Side-chain changes in an antibody Fv modelled against a DUF721 domain

An arginine, set in a helix among glutamates and hydrophobic side chains, marks the site examined here. It belongs to a DUF721 domain-containing protein from a Planctomycetota bacterium. All structures and outcomes below come from computation and remain unverified by experiment.

Target sequence: MAEHRKRSPHDADSIGDILDSWLAKVERETMGPTQRVAAAWQGVIRENERFKKTRVAAFRSGVAVIEVASPPLCAELAQFQRTRLLERLKEFMEGDPVVRDLRFRLGAF

Starting Fv: VH: EVQLVESGGGLVQPGGSLRLSCAASGFTIDLYTMSWVRQAPGKGPEWVANIDSIFDSIHYVDSVKGRFTISRDNAKNSLYLQMNSLRAEDTAVYYCARIRAKRRTLKYWGQGTLVTVSS VL: DIQMTQSPSSLSASVGDRVTVTCRASEFISYNLNWYQQKPGKAPKVLIYATSNLQSGVPSRFSGSGSGTDFTLTISSLQPEDFATYYCQQYSYSSSTFGQGTKLEIK

A model of the two together, with the target as the first chain:
Amino acid sequence: MAEHRKRSPHDADSIGDILDSWLAKVERETMGPTQRVAAAWQGVIRENERFKKTRVAAFRSGVAVIEVASPPLCAELAQFQRTRLLERLKEFMEGDPVVRDLRFRLGAF
Amino acid sequence: EVQLVESGGGLVQPGGSLRLSCAASGFTIDLYTMSWVRQAPGKGPEWVANIDSIFDSIHYVDSVKGRFTISRDNAKNSLYLQMNSLRAEDTAVYYCARIRAKRRTLKYWGQGTLVTVSS
Amino acid sequence: DIQMTQSPSSLSASVGDRVTVTCRASEFISYNLNWYQQKPGKAPKVLIYATSNLQSGVPSRFSGSGSGTDFTLTISSLQPEDFATYYCQQYSYSSSTFGQGTKLEIK
Repeated sequence: MAEHRKRSPHDADSIGDILDSWLAKVERETMGPTQRVAAAWQGVIRENERFKKTRVAAFRSGVAVIEVASPPLCAELAQFQRTRLLERLKEFMEGDPVVRDLRFRLGAF
Repeated sequence: EVQLVESGGGLVQPGGSLRLSCAASGFTIDLYTMSWVRQAPGKGPEWVANIDSIFDSIHYVDSVKGRFTISRDNAKNSLYLQMNSLRAEDTAVYYCARIRAKRRTLKYWGQGTLVTVSS
Repeated sequence: DIQMTQSPSSLSASVGDRVTVTCRASEFISYNLNWYQQKPGKAPKVLIYATSNLQSGVPSRFSGSGSGTDFTLTISSLQPEDFATYYCQQYSYSSSTFGQGTKLEIK
């Protein structure tokens, strides 16, 4: 009988990845709205390495603000990817909390 | 209501070509990861290709690389699969599907279009 | 390349029976496994995602368990509409494979 969740044999197969994944799930289930949005954004980041230097800076009134370290990336996200990324974030959120908009701004990390 | 309607299947000889189309309605194809999945008679589904409009990321299963091309036309809200150098083992029902990003489930599927590669 | 092996390949059961279908991955996949139901002439339908989470609208008689390489789909009390073929699907960020299926037939 299988007991504990582990990821596939890719880079995420280590025991450390398993513990991090399980802990992230538990934290999302006990977290407030801003923390839930930040956790969901980590799911978006893991899908595409281009997002590694991004973070959720704020969440208020259904608007999530993403800080982006790279000026070219920030412009790309704000001008061309915003609606696509909003829908992607919603897929990871599964409606909790409701996110109605994404905004991007340049940030220093 | 989300709908996906495939067309373009048929009988073709080995080495031939076909172009499959998938008309999407009820959602904007540009916002999601779209996929072609095939199912040979009596076998389980096999993921063939997917396209994610974020940065135009495209992936293929190894057995079709260099022979198949996935593409989309956002103005027509349609997904395509150009299949060249067809082989008997490509015989299957081909489905258009929308992938849910979390957990990579295929919640929305078309009815499928049959491709038969036979001499 | 991860192979998914389902067993049994077919199963006969009666309405009201408890049935179990298993799926084994050739490599460790943690909890990255989904279950689908497919009826003749229809596309597969999601039942369970991430090993044990019931898809919205799926009856509670369906449940999933397991981790690592061994996974189980259980139907606690079969209904007439449950006779179908069941597939498991492993997923990763860049790849996915399905099992060969288990056909559940009425006896």

Numbering is sequential along each chain. The prefixes H: and L: mark the binder's heavy and light chains, and unprefixed residues belong to the target. The arginine is Arg88, which shares its helical stretch with Arg84, Leu85, Glu87, Glu91 and Phe92. Each mutant is made from, and compared with, the best design so far, called the parent sequence.

The H:L31N mutant probably binds the target far worse, and the parent sequence stands. H:Leu31 in CDR-H1 rests against Thr83, Arg84 and Glu87. Asparagine may supply too little nonpolar surface in this setting, but the mutant has no reliable pose in which to check.

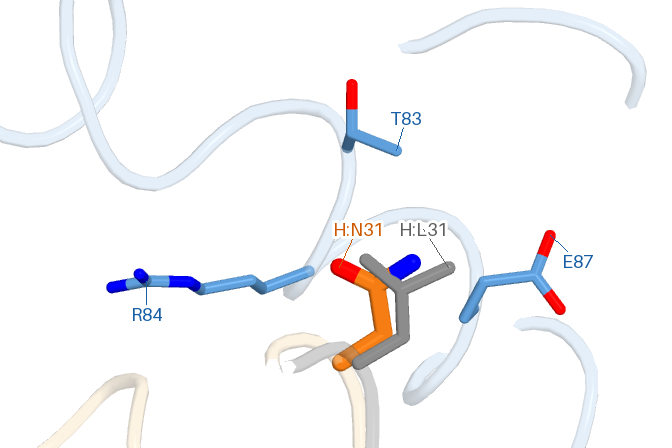
H:L31N laid onto the parent's pose near Thr83, Arg84 and Glu87, with the old side chain gray, the new one orange and target residues blue. These views use one predicted model apiece and draw its polar contacts as dashes; the text follows the consensus of the predictions, so the two can differ.

With H:R100N, the binder is predicted to far outperform the parent sequence, which it replaces. This CDR-H3 position gives up a salt bridge with Glu94 and only grazes Glu91. The pose shifts, however, and H:Lys102 gains a hydrogen bond to the Phe92 backbone and contact with Glu94, while H:Phe55 leaves Gln81 and H:Ala101 stops packing against Glu91. Removing the long arginine may let the loop settle more favorably.

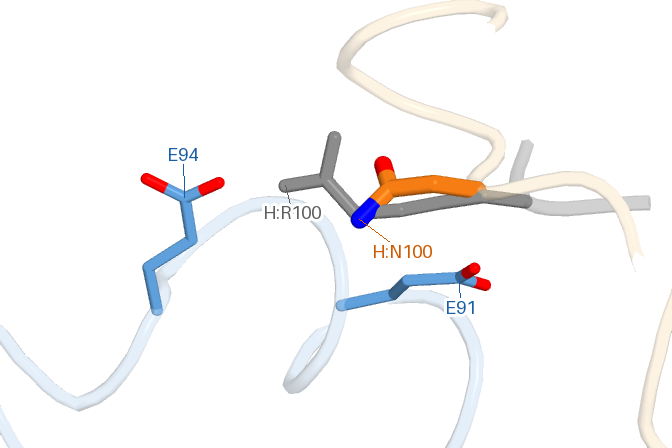
H:R100N with Glu91 and Glu94.

Modelling H:D30N + H:F55Y + H:R103A suggests much poorer binding, and the mutant is set aside. In the parent, H:Asp30 pairs with Arg84, H:Arg103 pairs with Glu94, and H:Phe55 lies against Asn48 and Phe51. Removing those charges is a plausible cause, although the added hydroxyl could also matter and no dependable pose emerges.

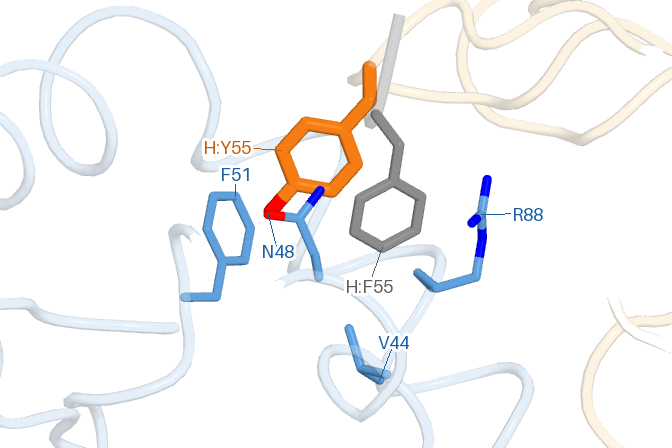
H:F55Y laid onto the parent's pose among Val44, Asn48, Phe51 and Arg88.

The H:I54L mutant probably binds about equally well and is not kept. In CDR-H2, isoleucine contacts Arg84, Leu85 and Arg88, and leucine retains the latter two. H:Arg104 loses its salt bridge with Glu47 as the pose moves. Either isomer seems able to cover Leu85 and the aliphatic stem of Arg88.

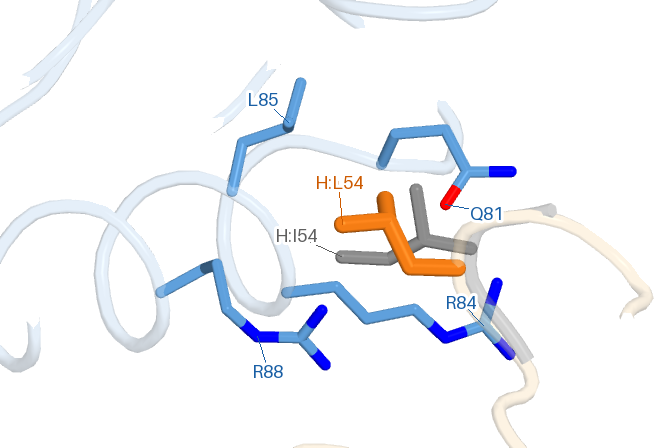
H:I54L with Gln81, Arg84, Leu85 and Arg88, the parent laid onto the new pose.

With H:D30Y + H:Y32W + H:F55I + H:N100R, the binder is expected to fall far below the parent sequence, which remains. The changes remove the charge facing Arg84, enlarge the ring beside Glu91, replace the ring beside Phe51 and restore H:Arg100. The model cannot place this mutant with confidence, and their effects cannot be separated.

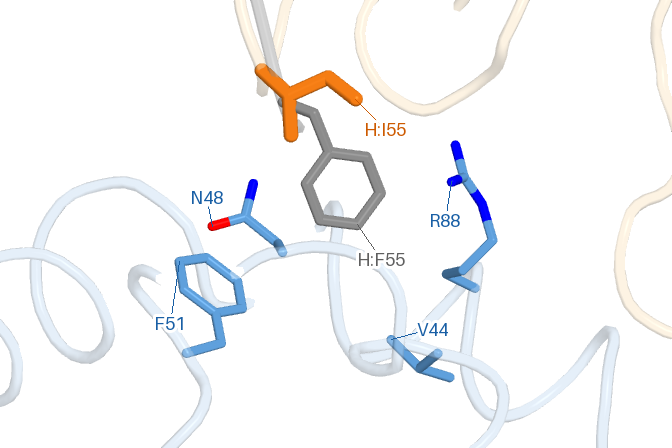
H:F55I laid onto the parent's pose among Val44, Asn48, Phe51 and Arg88.

Modelling H:L31N + H:T33I + L:S30K suggests better binding, and all three changes enter the parent sequence. H:Ile33 rests against Arg88, which threonine only brushed. H:Asn31 leaves Thr83 and Arg84, keeps Glu87 and makes a backbone hydrogen bond to Arg88. Light-chain position 30 has no steady contact before or after, and the shifted pose lacks the H:Arg104–Glu47 salt bridge. Since H:L31N fared badly alone in the starting design, its effect appears to depend on context. Better cover of Arg88 may contribute, but no change is isolated.

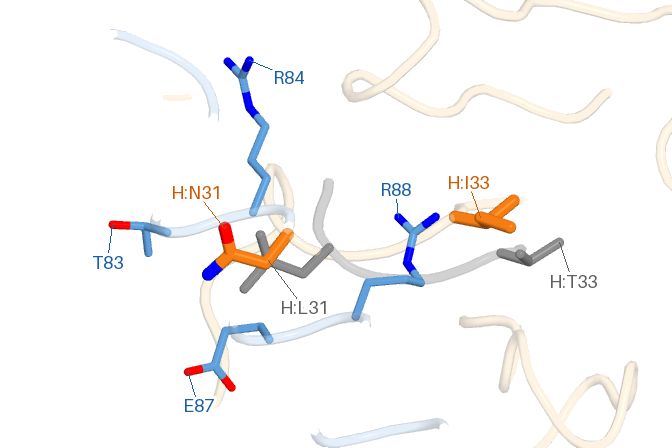
H:L31N + H:T33I with Thr83, Arg84, Glu87 and Arg88.

The H:I54L mutant of this new parent probably binds about equally well, and isoleucine stays. Leucine preserves contact with Arg84, Leu85 and Arg88, and trades a backbone hydrogen bond to Gln81 for packing against it. The framework residue H:Arg72 moves near the like charge of Arg84. Hydrophobic bulk seems to matter more here than the position of the branch.

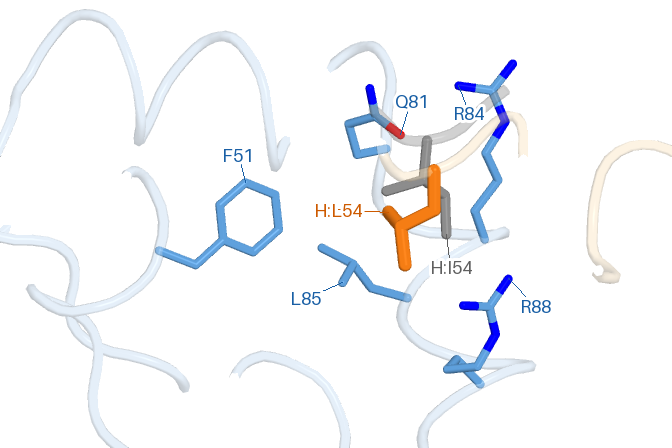
H:I54L among Phe51, Gln81, Arg84, Leu85 and Arg88.

With H:F55M, the binder is predicted to perform like the parent sequence, which is retained. Methionine keeps the ring's contacts with Asn48 and Phe51 and extends to Ile45 and Arg46, while H:Ile54 gains a backbone hydrogen bond to Arg50. A flexible nonpolar chain apparently serves as well as a ring, though the added contacts bring no clear benefit.

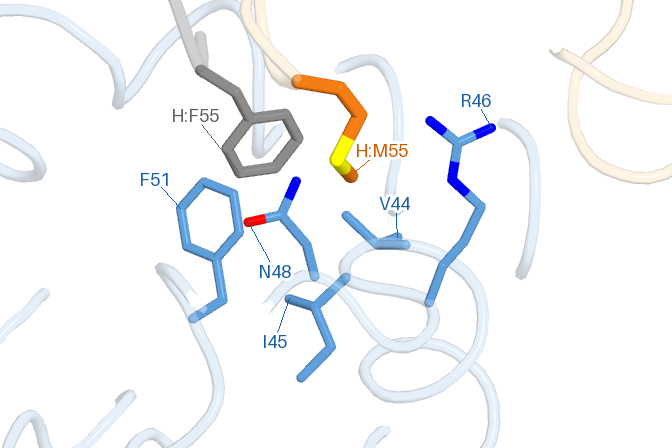
H:F55M with Val44, Ile45, Arg46, Asn48 and Phe51.

Modelling H:I99R + H:N100D + H:A101Y + L:Y93I suggests much poorer binding, so none is adopted. Position 99 still only skims Glu91, and light-chain position 93 still meets Glu47. H:Tyr101 keeps alanine's contacts with Glu91 and Phe92, reaches Val44 and Arg88, and hydrogen-bonds to the Val44 backbone. However, H:Asp100 puts a negative charge beside Glu91, H:Tyr32 loses Glu91, and H:Ile33 loses Arg88. Repulsion and displacement of CDR-H1 may outweigh the gains here and in CDR-H2.

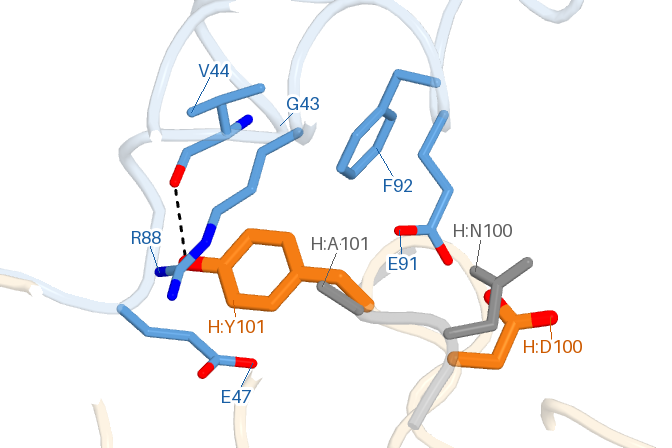
H:A101Y + H:N100D with Gly43, Val44, Glu47, Arg88, Glu91 and Phe92.

The H:N31I + H:Y32R + H:A101S mutant probably binds far worse and is dropped. H:Ile31 adds contact with Arg84, H:Arg32 forms a salt bridge with Glu91 where tyrosine lay against it, and H:Ser101 adds a hydrogen bond to Glu91. Apart from H:Arg72 approaching Arg84, these contacts look favorable, and they do not explain the result.

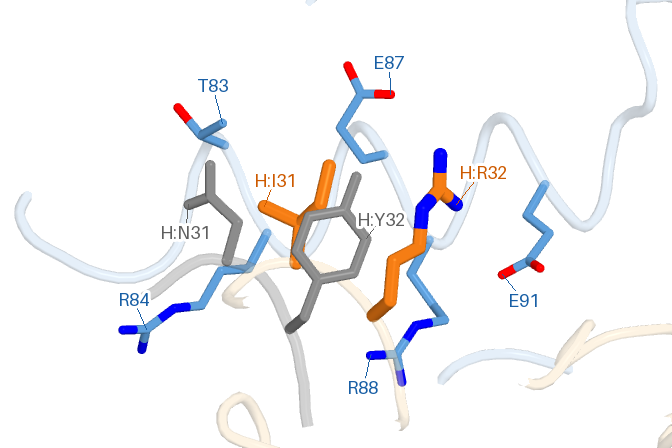
H:N31I + H:Y32R with Thr83, Arg84, Glu87, Arg88 and Glu91.

With H:N31D, the binder is expected to underperform the parent sequence by a wide margin, so asparagine stays. Aspartate touches Thr83, Arg84 and Glu87, but the backbone hydrogen bond to Arg88 disappears. Because the two side chains are similar in shape, the likely difficulty is the new negative charge beside Glu87.

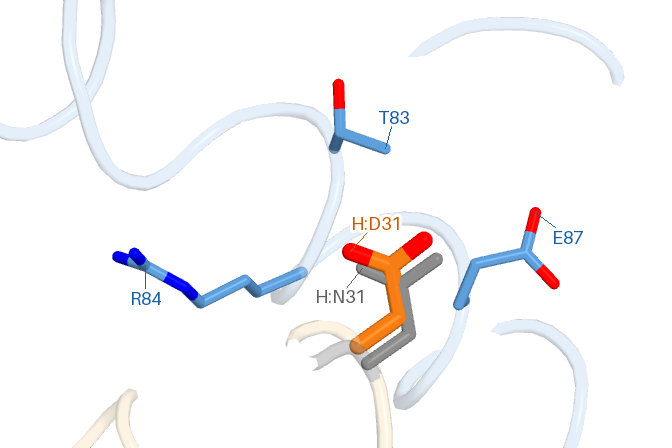
H:N31D with Thr83, Arg84 and Glu87.

Modelling H:N31D + H:D52N + H:N100I suggests much poorer binding, and the parent is unchanged. The mutant repeats the unfavorable aspartate, neutralizes the salt-bridge partner of Arg88 and puts a hydrophobic group where asparagine met Glu91. It yields no trustworthy pose, and H:N31D alone could account for the decline.

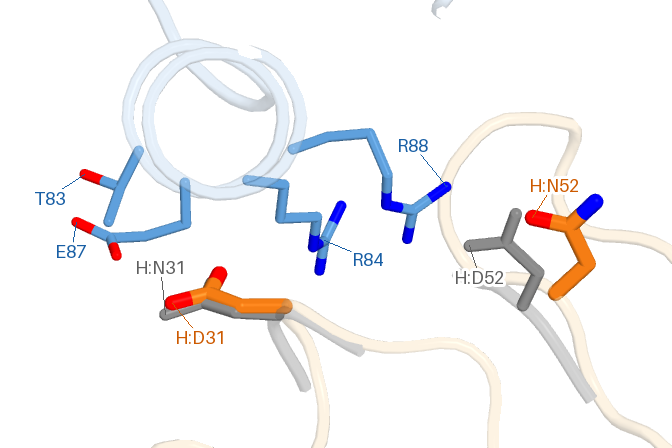
H:N31D + H:D52N laid onto the parent's pose near Thr83, Arg84, Glu87 and Arg88.

The H:D52G mutant probably binds far worse and is discarded. Glycine removes the CDR-H2 carboxylate that pairs with Arg88, and no credible pose remains. This single change points to the importance of that salt bridge, although glycine may also loosen the loop.

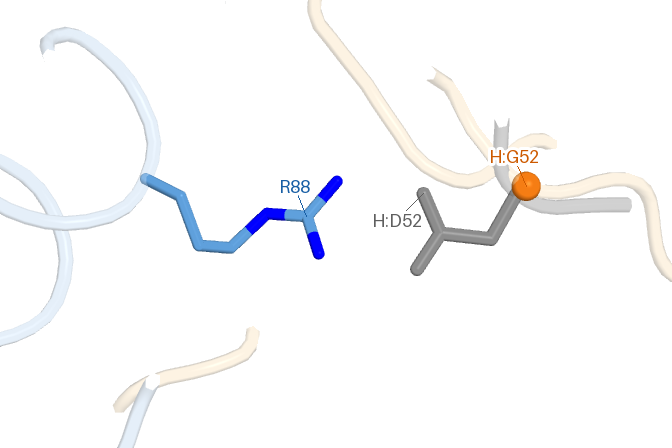
H:D52G laid onto the parent's pose beside Arg88.

With H:I54Q + H:K102R + H:R104W + L:Y93K, the binder is predicted to fall well short of the parent sequence, which is kept. A polar amide replaces the isoleucine over Leu85, and a bulkier cation replaces the lysine fitted to Phe92 and Glu94. H:Arg104, near the like charge of Arg46, and L:Tyr93, against Glu47, are also replaced. Without a reliable pose, the cause is unresolved.

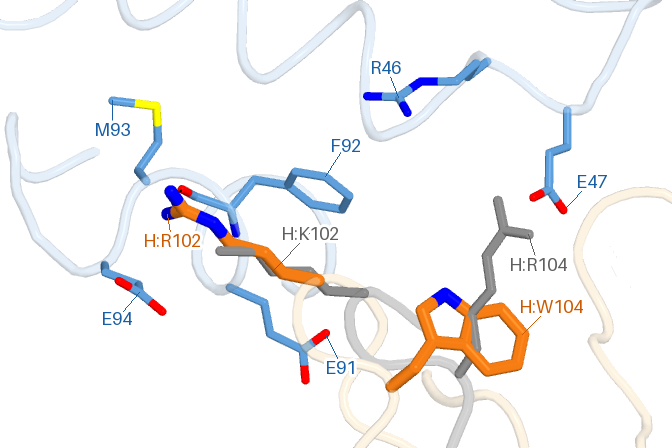
H:K102R + H:R104W with Arg46, Glu47, Glu91, Phe92, Met93 and Glu94.

Modelling H:D30S + H:Y32K + H:I33T + H:R103Y suggests much poorer binding, and these changes are left behind. They remove the side chains that form salt bridges with Arg84 and Glu94 and that cover Glu91 and Arg88. The binder's placement becomes uncertain, and any of these losses could contribute.

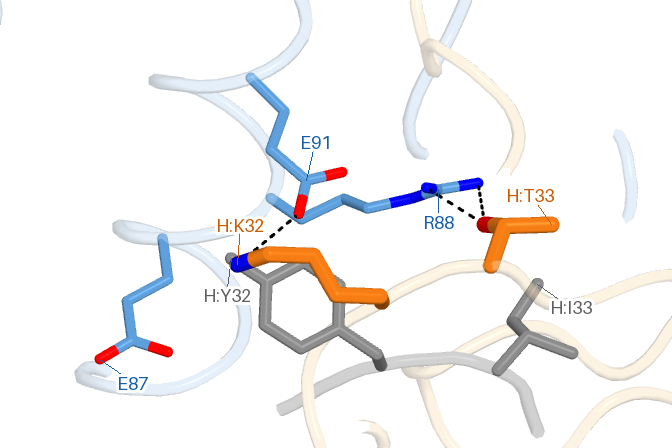
H:Y32K + H:I33T with Glu87, Arg88 and Glu91.

The L:N53S mutant probably binds about equally well and is not carried forward. Neither asparagine nor serine at this CDR-L2 position keeps a steady contact with the target, consistent with a neutral result despite a shift in pose.

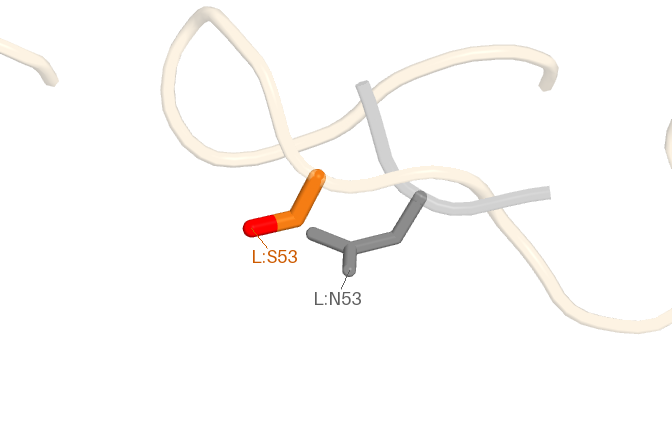
L:N53S, with no target residue close enough to be drawn.

With H:N31W + H:A101I + H:K102L + L:Y93E, the binder is expected to do far worse than the parent sequence, which again stands. Larger groups replace the asparagine beside Glu87 and the alanine beside Phe92, leucine cannot keep lysine's salt bridge with Glu94, and glutamate replaces the tyrosine facing Glu47. Crowding and mismatched charge are plausible, but no convincing pose is available to test them.

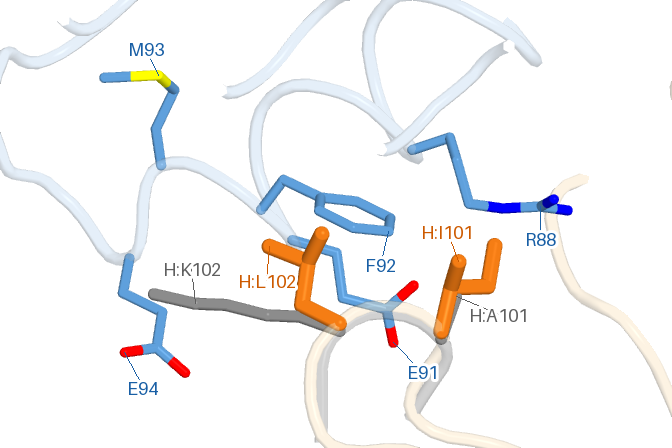
H:K102L + H:A101I laid onto the parent's pose near Arg88, Glu91, Phe92, Met93 and Glu94.

Modelling H:I54L + H:F55M + H:I99L + L:S94Y suggests better binding, and this mutant becomes the parent sequence. H:Leu54 keeps Arg84, Leu85 and Arg88, adds Phe51, and makes its backbone hydrogen bond to Arg50 instead of Gln81. H:Met55 retains Asn48 and Phe51. Position 99 remains marginal to Glu91, and light-chain position 94 still has no steady contact. In the shifted pose H:Asn31 reaches Thr83 and H:Tyr32 hydrogen-bonds to Glu87, although H:Arg72 nears Arg84. The CDR-H2 changes were each neutral alone, so they may cooperate, or the other two may act indirectly.

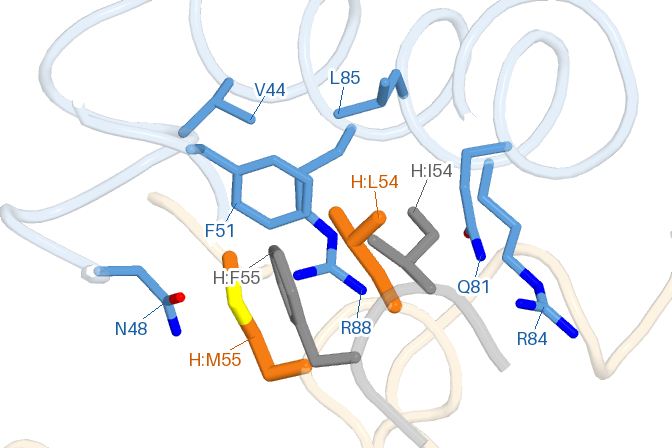
H:I54L + H:F55M among Val44, Asn48, Phe51, Gln81, Arg84, Leu85 and Arg88.

This last mutant is the best design overall. It carries H:L31N + H:T33I + H:I54L + H:F55M + H:I99L + H:R100N + L:S30K + L:S94Y, has a confidently modelled interface, and is predicted to bind far better than the starting Fv.

Final Fv: VH: EVQLVESGGGLVQPGGSLRLSCAASGFTIDNYIMSWVRQAPGKGPEWVANIDSLMDSIHYVDSVKGRFTISRDNAKNSLYLQMNSLRAEDTAVYYCARLNAKRRTLKYWGQGTLVTVSS VL: DIQMTQSPSSLSASVGDRVTVTCRASEFIKYNLNWYQQKPGKAPKVLIYATSNLQSGVPSRFSGSGSGTDFTLTISSLQPEDFATYYCQQYSYYSSTFGQGTKLEIK

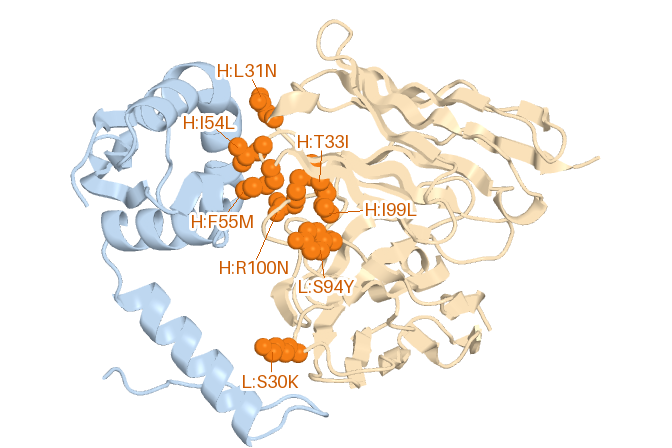
The final complex, with the target pale blue, the binder pale orange and the side chains that differ from the start as orange spheres.

The predictions favor a heavy chain that matches the target's charges and covers the nonpolar surface between them. Arg88 is best met by H:Asp52, with H:Ile33 alongside, and the patch around Phe51 and Leu85 by hydrophobic residues such as H:Leu54 and H:Met55. H:Asn100 is preferred to arginine. H:Asp30 against Arg84, H:Tyr32 against Glu87 and Glu91, a small H:Ala101 beside Phe92, and H:Lys102 and H:Arg103 against Glu94 also appear worth keeping, although they were altered only in combinations. The light chain contributes peripheral contacts, with L:Tyr31 at Asp17 and L:Tyr93 at Arg46.

The predictions disfavor removing H:Asp52 or placing an acid at heavy-chain position 31 beside Glu87 and, less certainly, at position 100 beside Glu91. They also caution against judging a change by its new salt bridges or hydrogen bonds alone, since a mutant can gain both and still be predicted to bind far worse.